# Side-chain replacements in a nanobody against a Streptomyces phosphopantetheine-binding protein

Target, a phosphopantetheine-binding protein from Streptomyces: MTPVAAHLAQARDLLRGCLRPPSMSDLISDTDLLAYAGVDSLATIQLIARCEAVLDRPLTPHEAGGLDSITAVAELLATSPAAGTGTSTEGTSERGRA

Starting nanobody (both chains are numbered sequentially): QVQLQESGGGLVQAGGSLRLSCAASRSLDSIVVMNWYRQPPGMQRELVATIVRSGTTAYADSVKGRFTISRDRARNTVYLQMNSLKPEDTGVYYCNAELVNRPTGSVYEYWGQGTQVTVSS

In silico complex, binder last:
Amino acid sequence: MTPVAAHLAQARDLLRGCLRPPSMSDLISDTDLLAYAGVDSLATIQLIARCEAVLDRPLTPHEAGGLDSITAVAELLATSPAAGTGTSTEGTSERGRA
Amino acid sequence: QVQLQESGGGLVQAGGSLRLSCAASRSLDSIVVMNWYRQPPGMQRELVATIVRSGTTAYADSVKGRFTISRDRARNTVYLQMNSLKPEDTGVYYCNAELVNRPTGSVYEYWGQGTQVTVSS
Repeated sequence: MTPVAAHLAQARDLLRGCLRPPSMSDLISDTDLLAYAGVDSLATIQLIARCEAVLDRPLTPHEAGGLDSITAVAELLATSPAAGTGTSTEGTSERGRA
Repeated sequence: QVQLQESGGGLVQAGGSLRLSCAASRSLDSIVVMNWYRQPPGMQRELVATIVRSGTTAYADSVKGRFTISRDRARNTVYLQMNSLKPEDTGVYYCNAELVNRPTGSVYEYWGQGTQVTVSS
């Protein structure tokens, strides 16, 4: 199982309530564009906040702008924070800590 | 577990204003998303406004420019200021809070009891 595949169910959970109509959650494929599933700007802001809570960090503008499918959300959830984001990193000095 | 207590609903004439309050039983910092929904008579519940933990807000098109969601973090309270009210705004207004379980990504929703808003023409 790929790291992305391990996060697809998690991604669908984070999209709960974002889809229009609500029953669309049972119909969309992992690669379908969320805009076609009724995810508007209001739902996108909620989704970003949910992803930030799971990752315990803010998203970059690139990451936030790339959440266009369930697969894209799962890919984000599977990432490690990039070096320099202020999260734990390799090496002892990474958060200016250690 | 979050308890939510709405207040501020009532009867108001068209063109009038109301301010709804939603007091949360835990710090707003621990709540990822706070929402206001409304349920018009005989219709499905609909999302009206959202405020996320970072402070970003968003609104349904039907209320933009008339409604403002805000928060007082010291009082653990979220507000909905409703101006220029129309009969179409009549319904039960619900406060909703979302928490996210970090290990699983599960979204847990909590709802208030609802407060009635009636806008007479």

Nothing was measured in a laboratory: every structure and outcome here is a computed prediction.

1. The P103R mutant's predicted grip on the target was tighter than the starting design's. In CDR3, Pro103 had only grazed target Gln10, and arginine did no more, so direct contacts at this position did not explain the gain. Nearby, binder Val107 began packing against target Arg16, perhaps because removing the rigid proline let the loop settle differently. This mutant became the parent, the best design so far and the basis for further replacements.

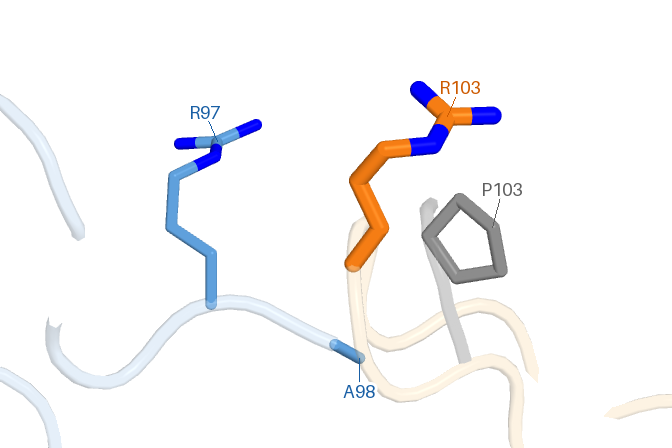
P103R near target Arg97 and Ala98, with the old side chain gray, the new one orange and the target's residues blue. Here and below, any dashes link polar atoms that lie close in one sampled model; some don't hold up in repeat predictions, and the text doesn't count them.

2. With V52T/R103P, the binder was predicted to underperform the parent. In CDR2, Val52 had lain against Ile45 and Ala49 on a target helix, whereas the more polar threonine kept only Ala49. Restoring Pro103 undid the previous replacement, and binder Val107 lost its packing on target Arg16. Either change could have been responsible, and neither was kept.

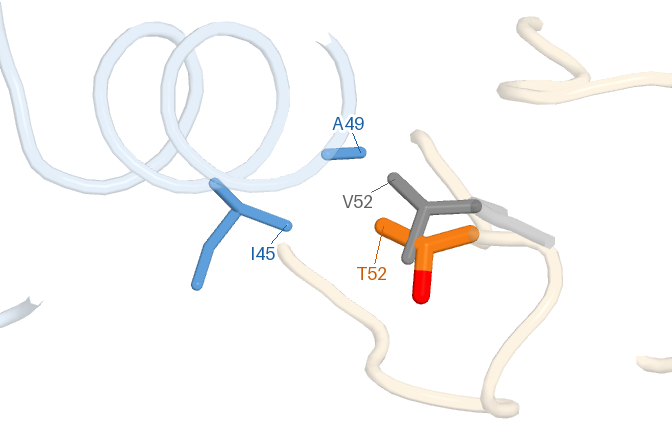
V52T beside target Ile45 and Ala49.

3. With V32I/Y59L, the computed affinity for the target fell. Val32 in CDR1 had rested on target Ala49 and Ala53, and the longer isoleucine traded Ala49 for Arg50. Position 59 in CDR2 merely brushed target Leu42 as either tyrosine or leucine. Binder Val107 again stopped packing on target Arg16. The flat alanine patch may suit a short side chain, though the paired replacements left the cause open.

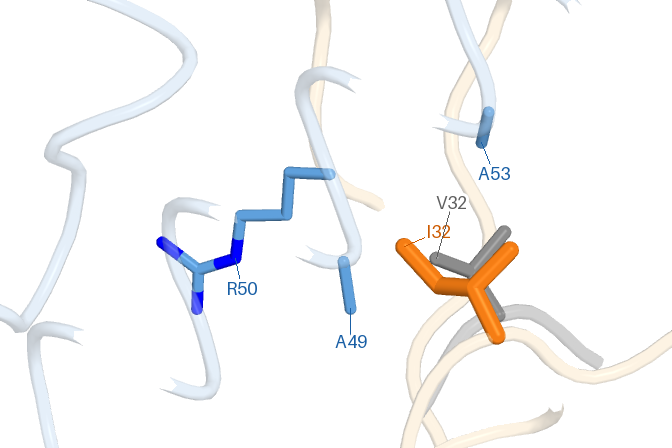
V32I beside target Ala49, Arg50 and Ala53.

4. The binder bearing R102V/V107Y was predicted to underperform the parent by a wide margin. Arg102 in CDR3 had hydrogen-bonded to the backbone of target Val54 and packed on Val54 and Asp56. Valine, short and without a side-chain donor, scarcely reached target Ala53. Tyr107 retained Val107's packing on target Leu14 and Arg50 but not Arg16. The whole binder shifted, with its Val52 leaving target Ile45 and its Val100 moving from target Arg50 to Val54. Lost reach at 102 and added bulk at 107 were both plausible causes.

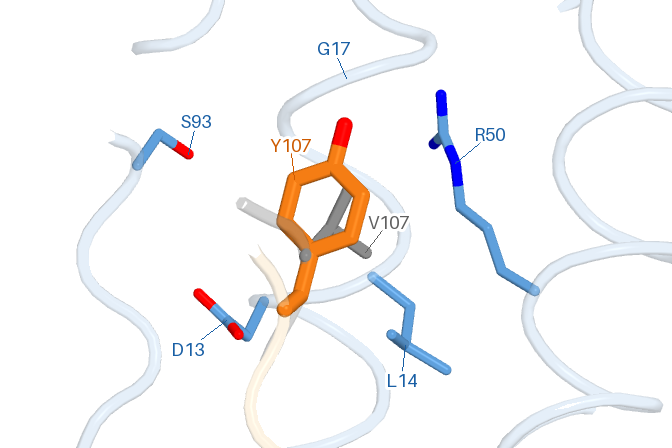
V107Y among target Asp13, Leu14, Gly17, Arg50 and Ser93, with the old binder laid onto the new pose.

5. The R103K/V107L mutant's modelled grip was no tighter or looser than the parent's. Lys103 kept the positive charge but had no lasting contact. Leu107 gave up target Leu14, still packed on Arg16 and Arg50, and made backbone hydrogen bonds to Asp13 and Arg16. Binder Val52 lost target Ile45, and binder Val100 exchanged target Arg50 for Val54. Gains and losses apparently balanced, and the parent was retained.

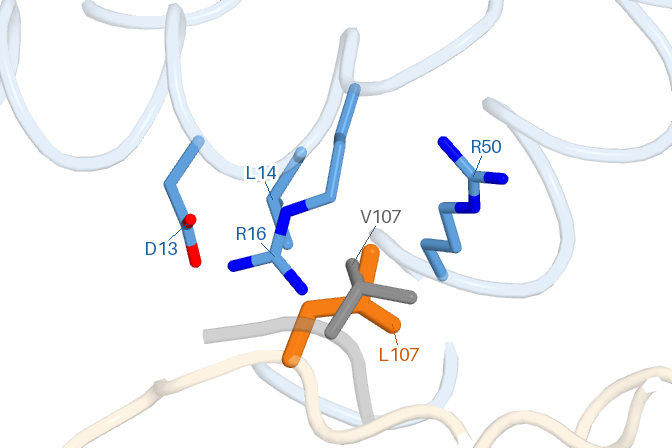
V107L among target Asp13, Leu14, Arg16 and Arg50.

6. V33Y/R103V gave a binder predicted to perform far below the parent. Val33 in CDR1 had lightly touched target Gln46 and Ala49, while Arg103 had skimmed Gln10. The mutant could not be placed reliably on the target, so no new contacts could be read. A tyrosine ring may have been too large so near the helix, but the valine's effect could not be separated.

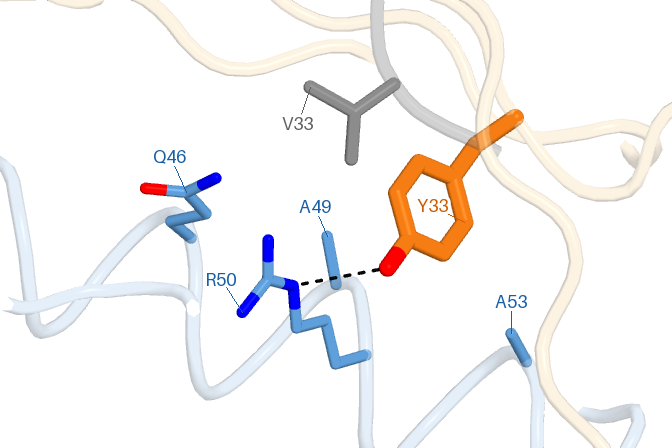
V33Y near target Gln46, Ala49, Arg50 and Ala53.

7. With V32I/R103P, predicted affinity fell sharply. The replacements enlarged the valine resting on target Ala49 and Ala53 and returned proline to CDR3, and no dependable binding arrangement emerged. Each residue had appeared in an earlier, lower-ranking mutant, so two unfavorable effects may have compounded, although there were no contacts to confirm this.

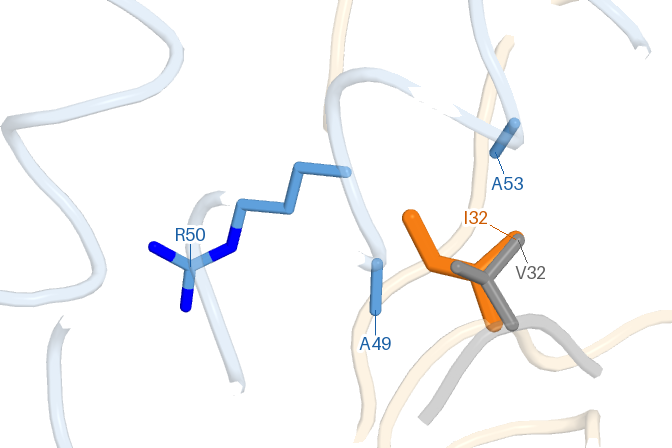
V32I near target Ala49, Arg50 and Ala53.

8. The binder bearing T57I/G105A outperformed the parent in the predictions. Gly105 in CDR3 had hovered near target Gln10, Asp13, Leu14 and Val54, and alanine's methyl group now packed against Gln10 and Leu14. In CDR2, Thr57 had just brushed target Ile45, and isoleucine made no consistent contact. Binder Val33 also settled onto target Gln46. Alanine, which can fill a small gap and restrain a loop, seemed the likelier contributor but was not tested alone. Both replacements passed into the new parent.

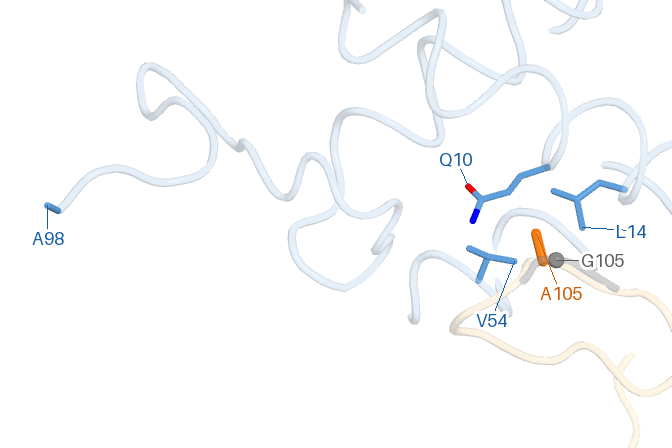
G105A among target Gln10, Leu14, Val54 and Ala98.

9. The I57F/V100L mutant's computed grip was much looser than the parent's. Phe57 made only glancing contact with target Ile45. Val100 in CDR3 had packed on target Arg50 and Ala53, whereas leucine sat on Ala53 and Val54. Binder Arg102 lost its hydrogen bond to the target's Val54 backbone, and binder Val107 lost target Leu14. The longer side chain at 100 may have displaced its loop neighbors, though Phe57 could also have contributed.

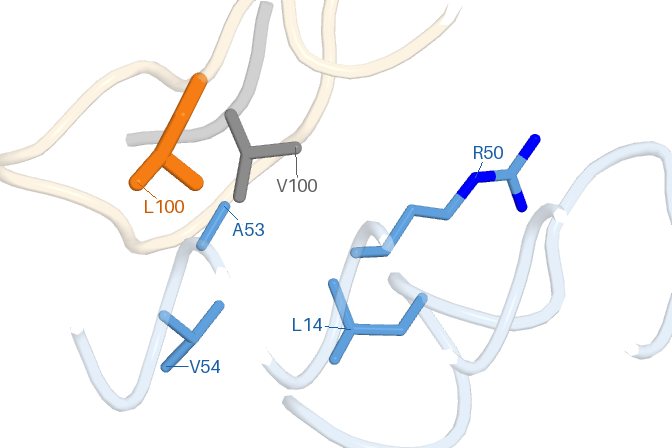
V100L among target Leu14, Arg50, Ala53 and Val54.

10. Carrying E98D alone, the binder was predicted to underperform the parent. Glu98 in CDR3 had formed a salt bridge with target Arg50. Aspartate preserved it, and binder Glu109 joined in pairing with that arginine, so the contacts did not account for the decline. Aspartate is one methylene shorter and may have made the bridge with poorer geometry.

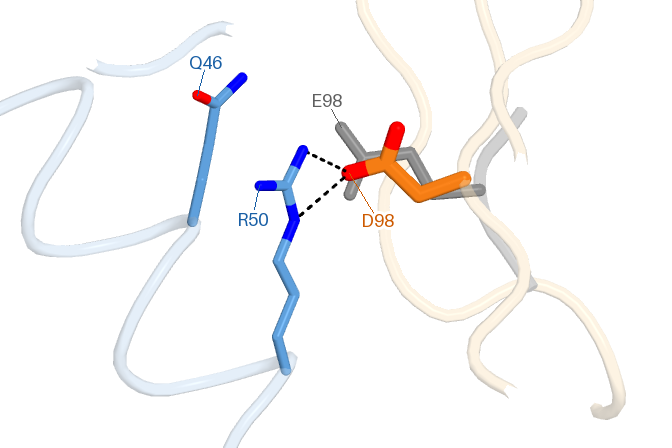
E98D beside target Gln46 and Arg50.

11. With V100Y, the modelled affinity fell. Like leucine before it, tyrosine packed on target Ala53 and Val54 instead of Arg50 and Ala53. Binder Thr50 gained target Leu42, but binder Val33, Arg102 and Ala105 lost their packing on target Gln46, Asp56 and Gln10, respectively. This single replacement suggested that extra bulk at 100 unsettled the surrounding interface.

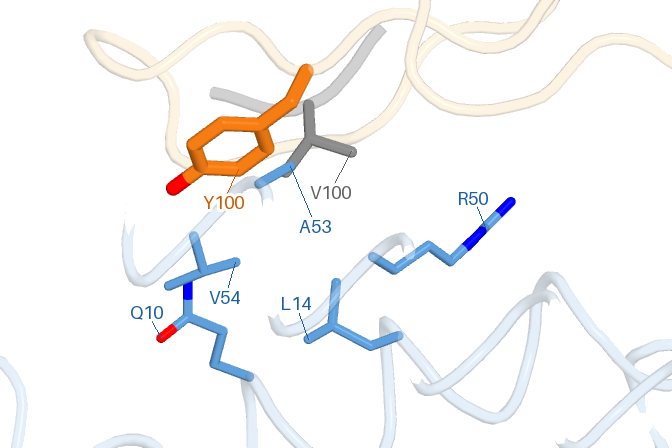
V100Y among target Gln10, Leu14, Arg50, Ala53 and Val54.

12. The binder bearing V52T/T56M was predicted to outperform the parent. Thr56 in CDR2 had reached only target Ile45, while the long, flexible methionine spread across Ile45, Ile48 and Ala49, a nonpolar patch on the helix. This time Thr52 preserved valine's packing on both Ile45 and Ala49. Binder Glu98 also gained a hydrogen bond to target Gln46. Methionine's broader coverage offered the simplest explanation, though the replacements were not separated. Both were carried forward in the new parent.

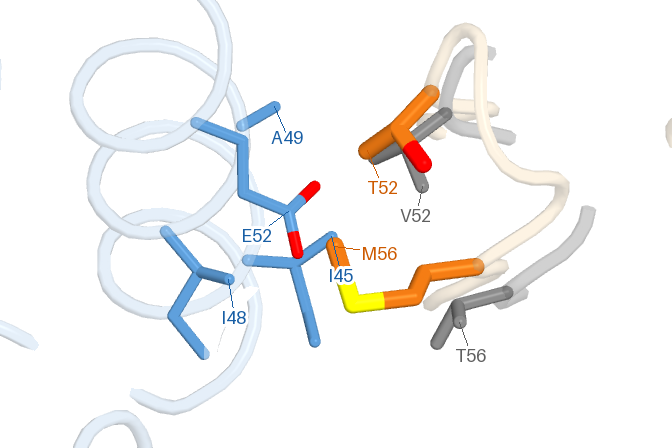
T56M and V52T beside target Ile45, Ile48, Ala49 and Glu52.

13. The R102I/V107L mutant's predicted grip was far looser than the parent's. Arg102 had packed on target Asp56, but isoleucine only skimmed Ala53 and Val54. Leu107 again lost target Leu14, while packing on Arg16 and Arg50 and making a backbone hydrogen bond to Arg16. Binder Ala105 moved from target Leu14 to Val54. Since V107L had been tolerated in mutant 5, suspicion fell on the loss of arginine, although the parent and the accompanying replacement differed.

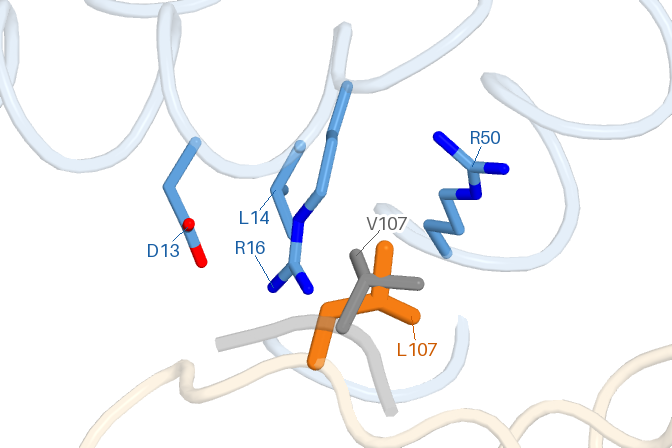
V107L among target Asp13, Leu14, Arg16 and Arg50.

14. V32L/E98D left the binder well behind the parent in the predictions. Leu32 added target Arg50 to valine's Ala49 and Ala53 contacts. Asp98 kept the salt bridge to Arg50 but lost the hydrogen bond to target Gln46. The binder shifted: its Glu109 paired with target Arg20, while its Val33, Thr52 and Val100 came off target Gln46, Ile45 and Arg50, respectively. E98D had already been unfavorable alone, and the larger leucine may have added to the disruption.

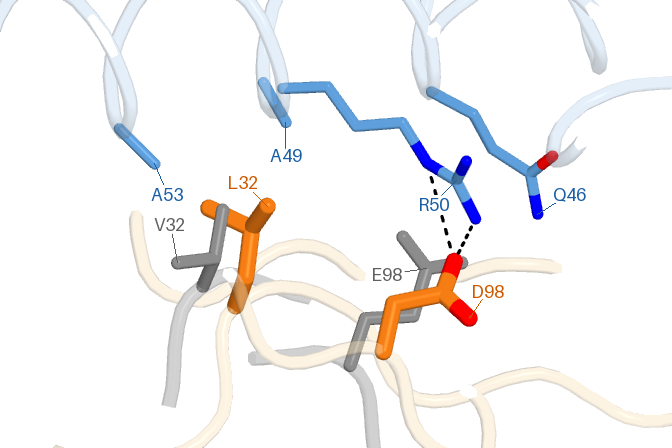
V32L and E98D beside target Gln46, Ala49, Arg50 and Ala53.

15. With V107D/Y108W, computed affinity dropped steeply. Asp107 formed a salt bridge with target Arg50 but abandoned valine's packing on Leu14 and Arg16. Tyr108 had lain against Gly96 in the target's tail, where tryptophan found no stable contact. Binder Tyr37 gained a hydrogen bond to target Arg20, but binder Glu98 lost its bond to target Gln46 and binder Val100 left target Ala53. The new polar contacts apparently could not repay these losses, and neither replacement was kept.

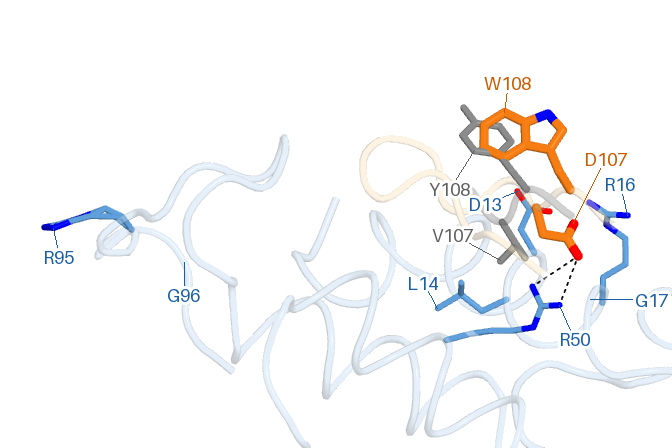
V107D and Y108W among target Asp13, Leu14, Arg16, Gly17, Arg50, Arg95 and Gly96.

16. The binder bearing T52E was predicted to underperform the parent severely. Glutamate still packed on target Ile45 and Ala49, but it brought a negative charge close to the target's own Glu52, and binder Met56 lost target Ala49. Repulsion between the two carboxylates, beside a nonpolar patch, was the likely cause.

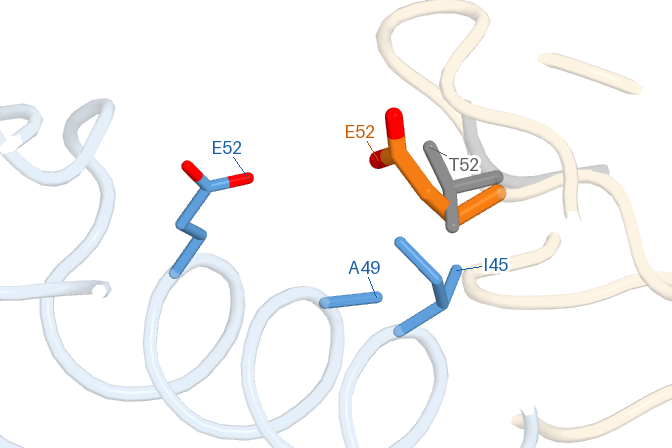
T52E beside target Ile45, Ala49 and Glu52.

The best design overall was mutant 12, which carried V52T/T56M/T57I/P103R/G105A. Its interface was modelled with confidence, and it was predicted to bind far better than the starting nanobody.

Final sequence: QVQLQESGGGLVQAGGSLRLSCAASRSLDSIVVMNWYRQPPGMQRELVATITRSGMIAYADSVKGRFTISRDRARNTVYLQMNSLKPEDTGVYYCNAELVNRRTASVYEYWGQGTQVTVSS

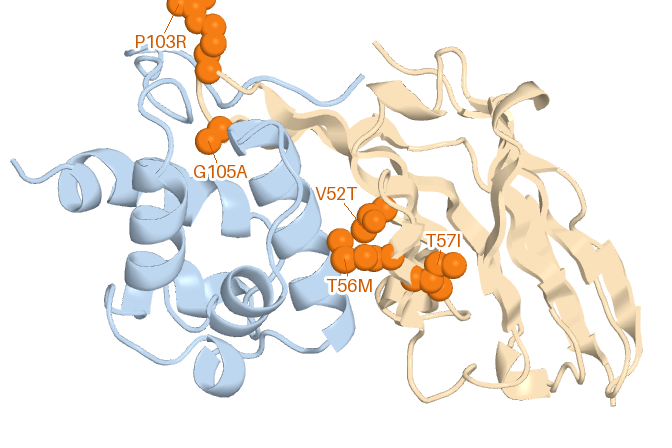
The final complex, with the target pale blue, the binder pale orange and the side chains that differ from the start as orange spheres.

The predictions favored a binder that fitted closely along the target helix running from Leu42 to Val54. At one end, binder Leu47 and Ala58 covered target Leu42. The Ile45, Ile48 and Ala49 patch suited a long nonpolar side chain such as Met56, beside a small uncharged threonine or valine at 52. Compact valines at binder positions 32, 33 and 100 lay along target Gln46, Ala49, Arg50 and Ala53, and every mutant that enlarged one of them fared worse.

Among the polar contacts, binder Asn35 and Glu98 hydrogen-bonded to target Gln46, and Glu98 also paired with Arg50, a role in which glutamate was preferred to aspartate. Further along CDR3, the favored designs had a long arginine at 102 reaching target Asp56, arginine rather than proline at 103, a small alanine at 105 against target Gln10 and Leu14, and a modest aliphatic residue at 107 against target Leu14, Arg16 and Arg50. Binder Glu109 paired with target Arg16, and Tyr108 and Tyr110 rested on the target's tail.

The predictions argued most directly against an acid at binder position 52, an aromatic ring at 100 and a shorter acid at 98. On the weaker evidence of paired replacements, they also disfavored extra bulk at 32 or 33, branched nonpolar residues at 102, and tyrosine or aspartate at 107.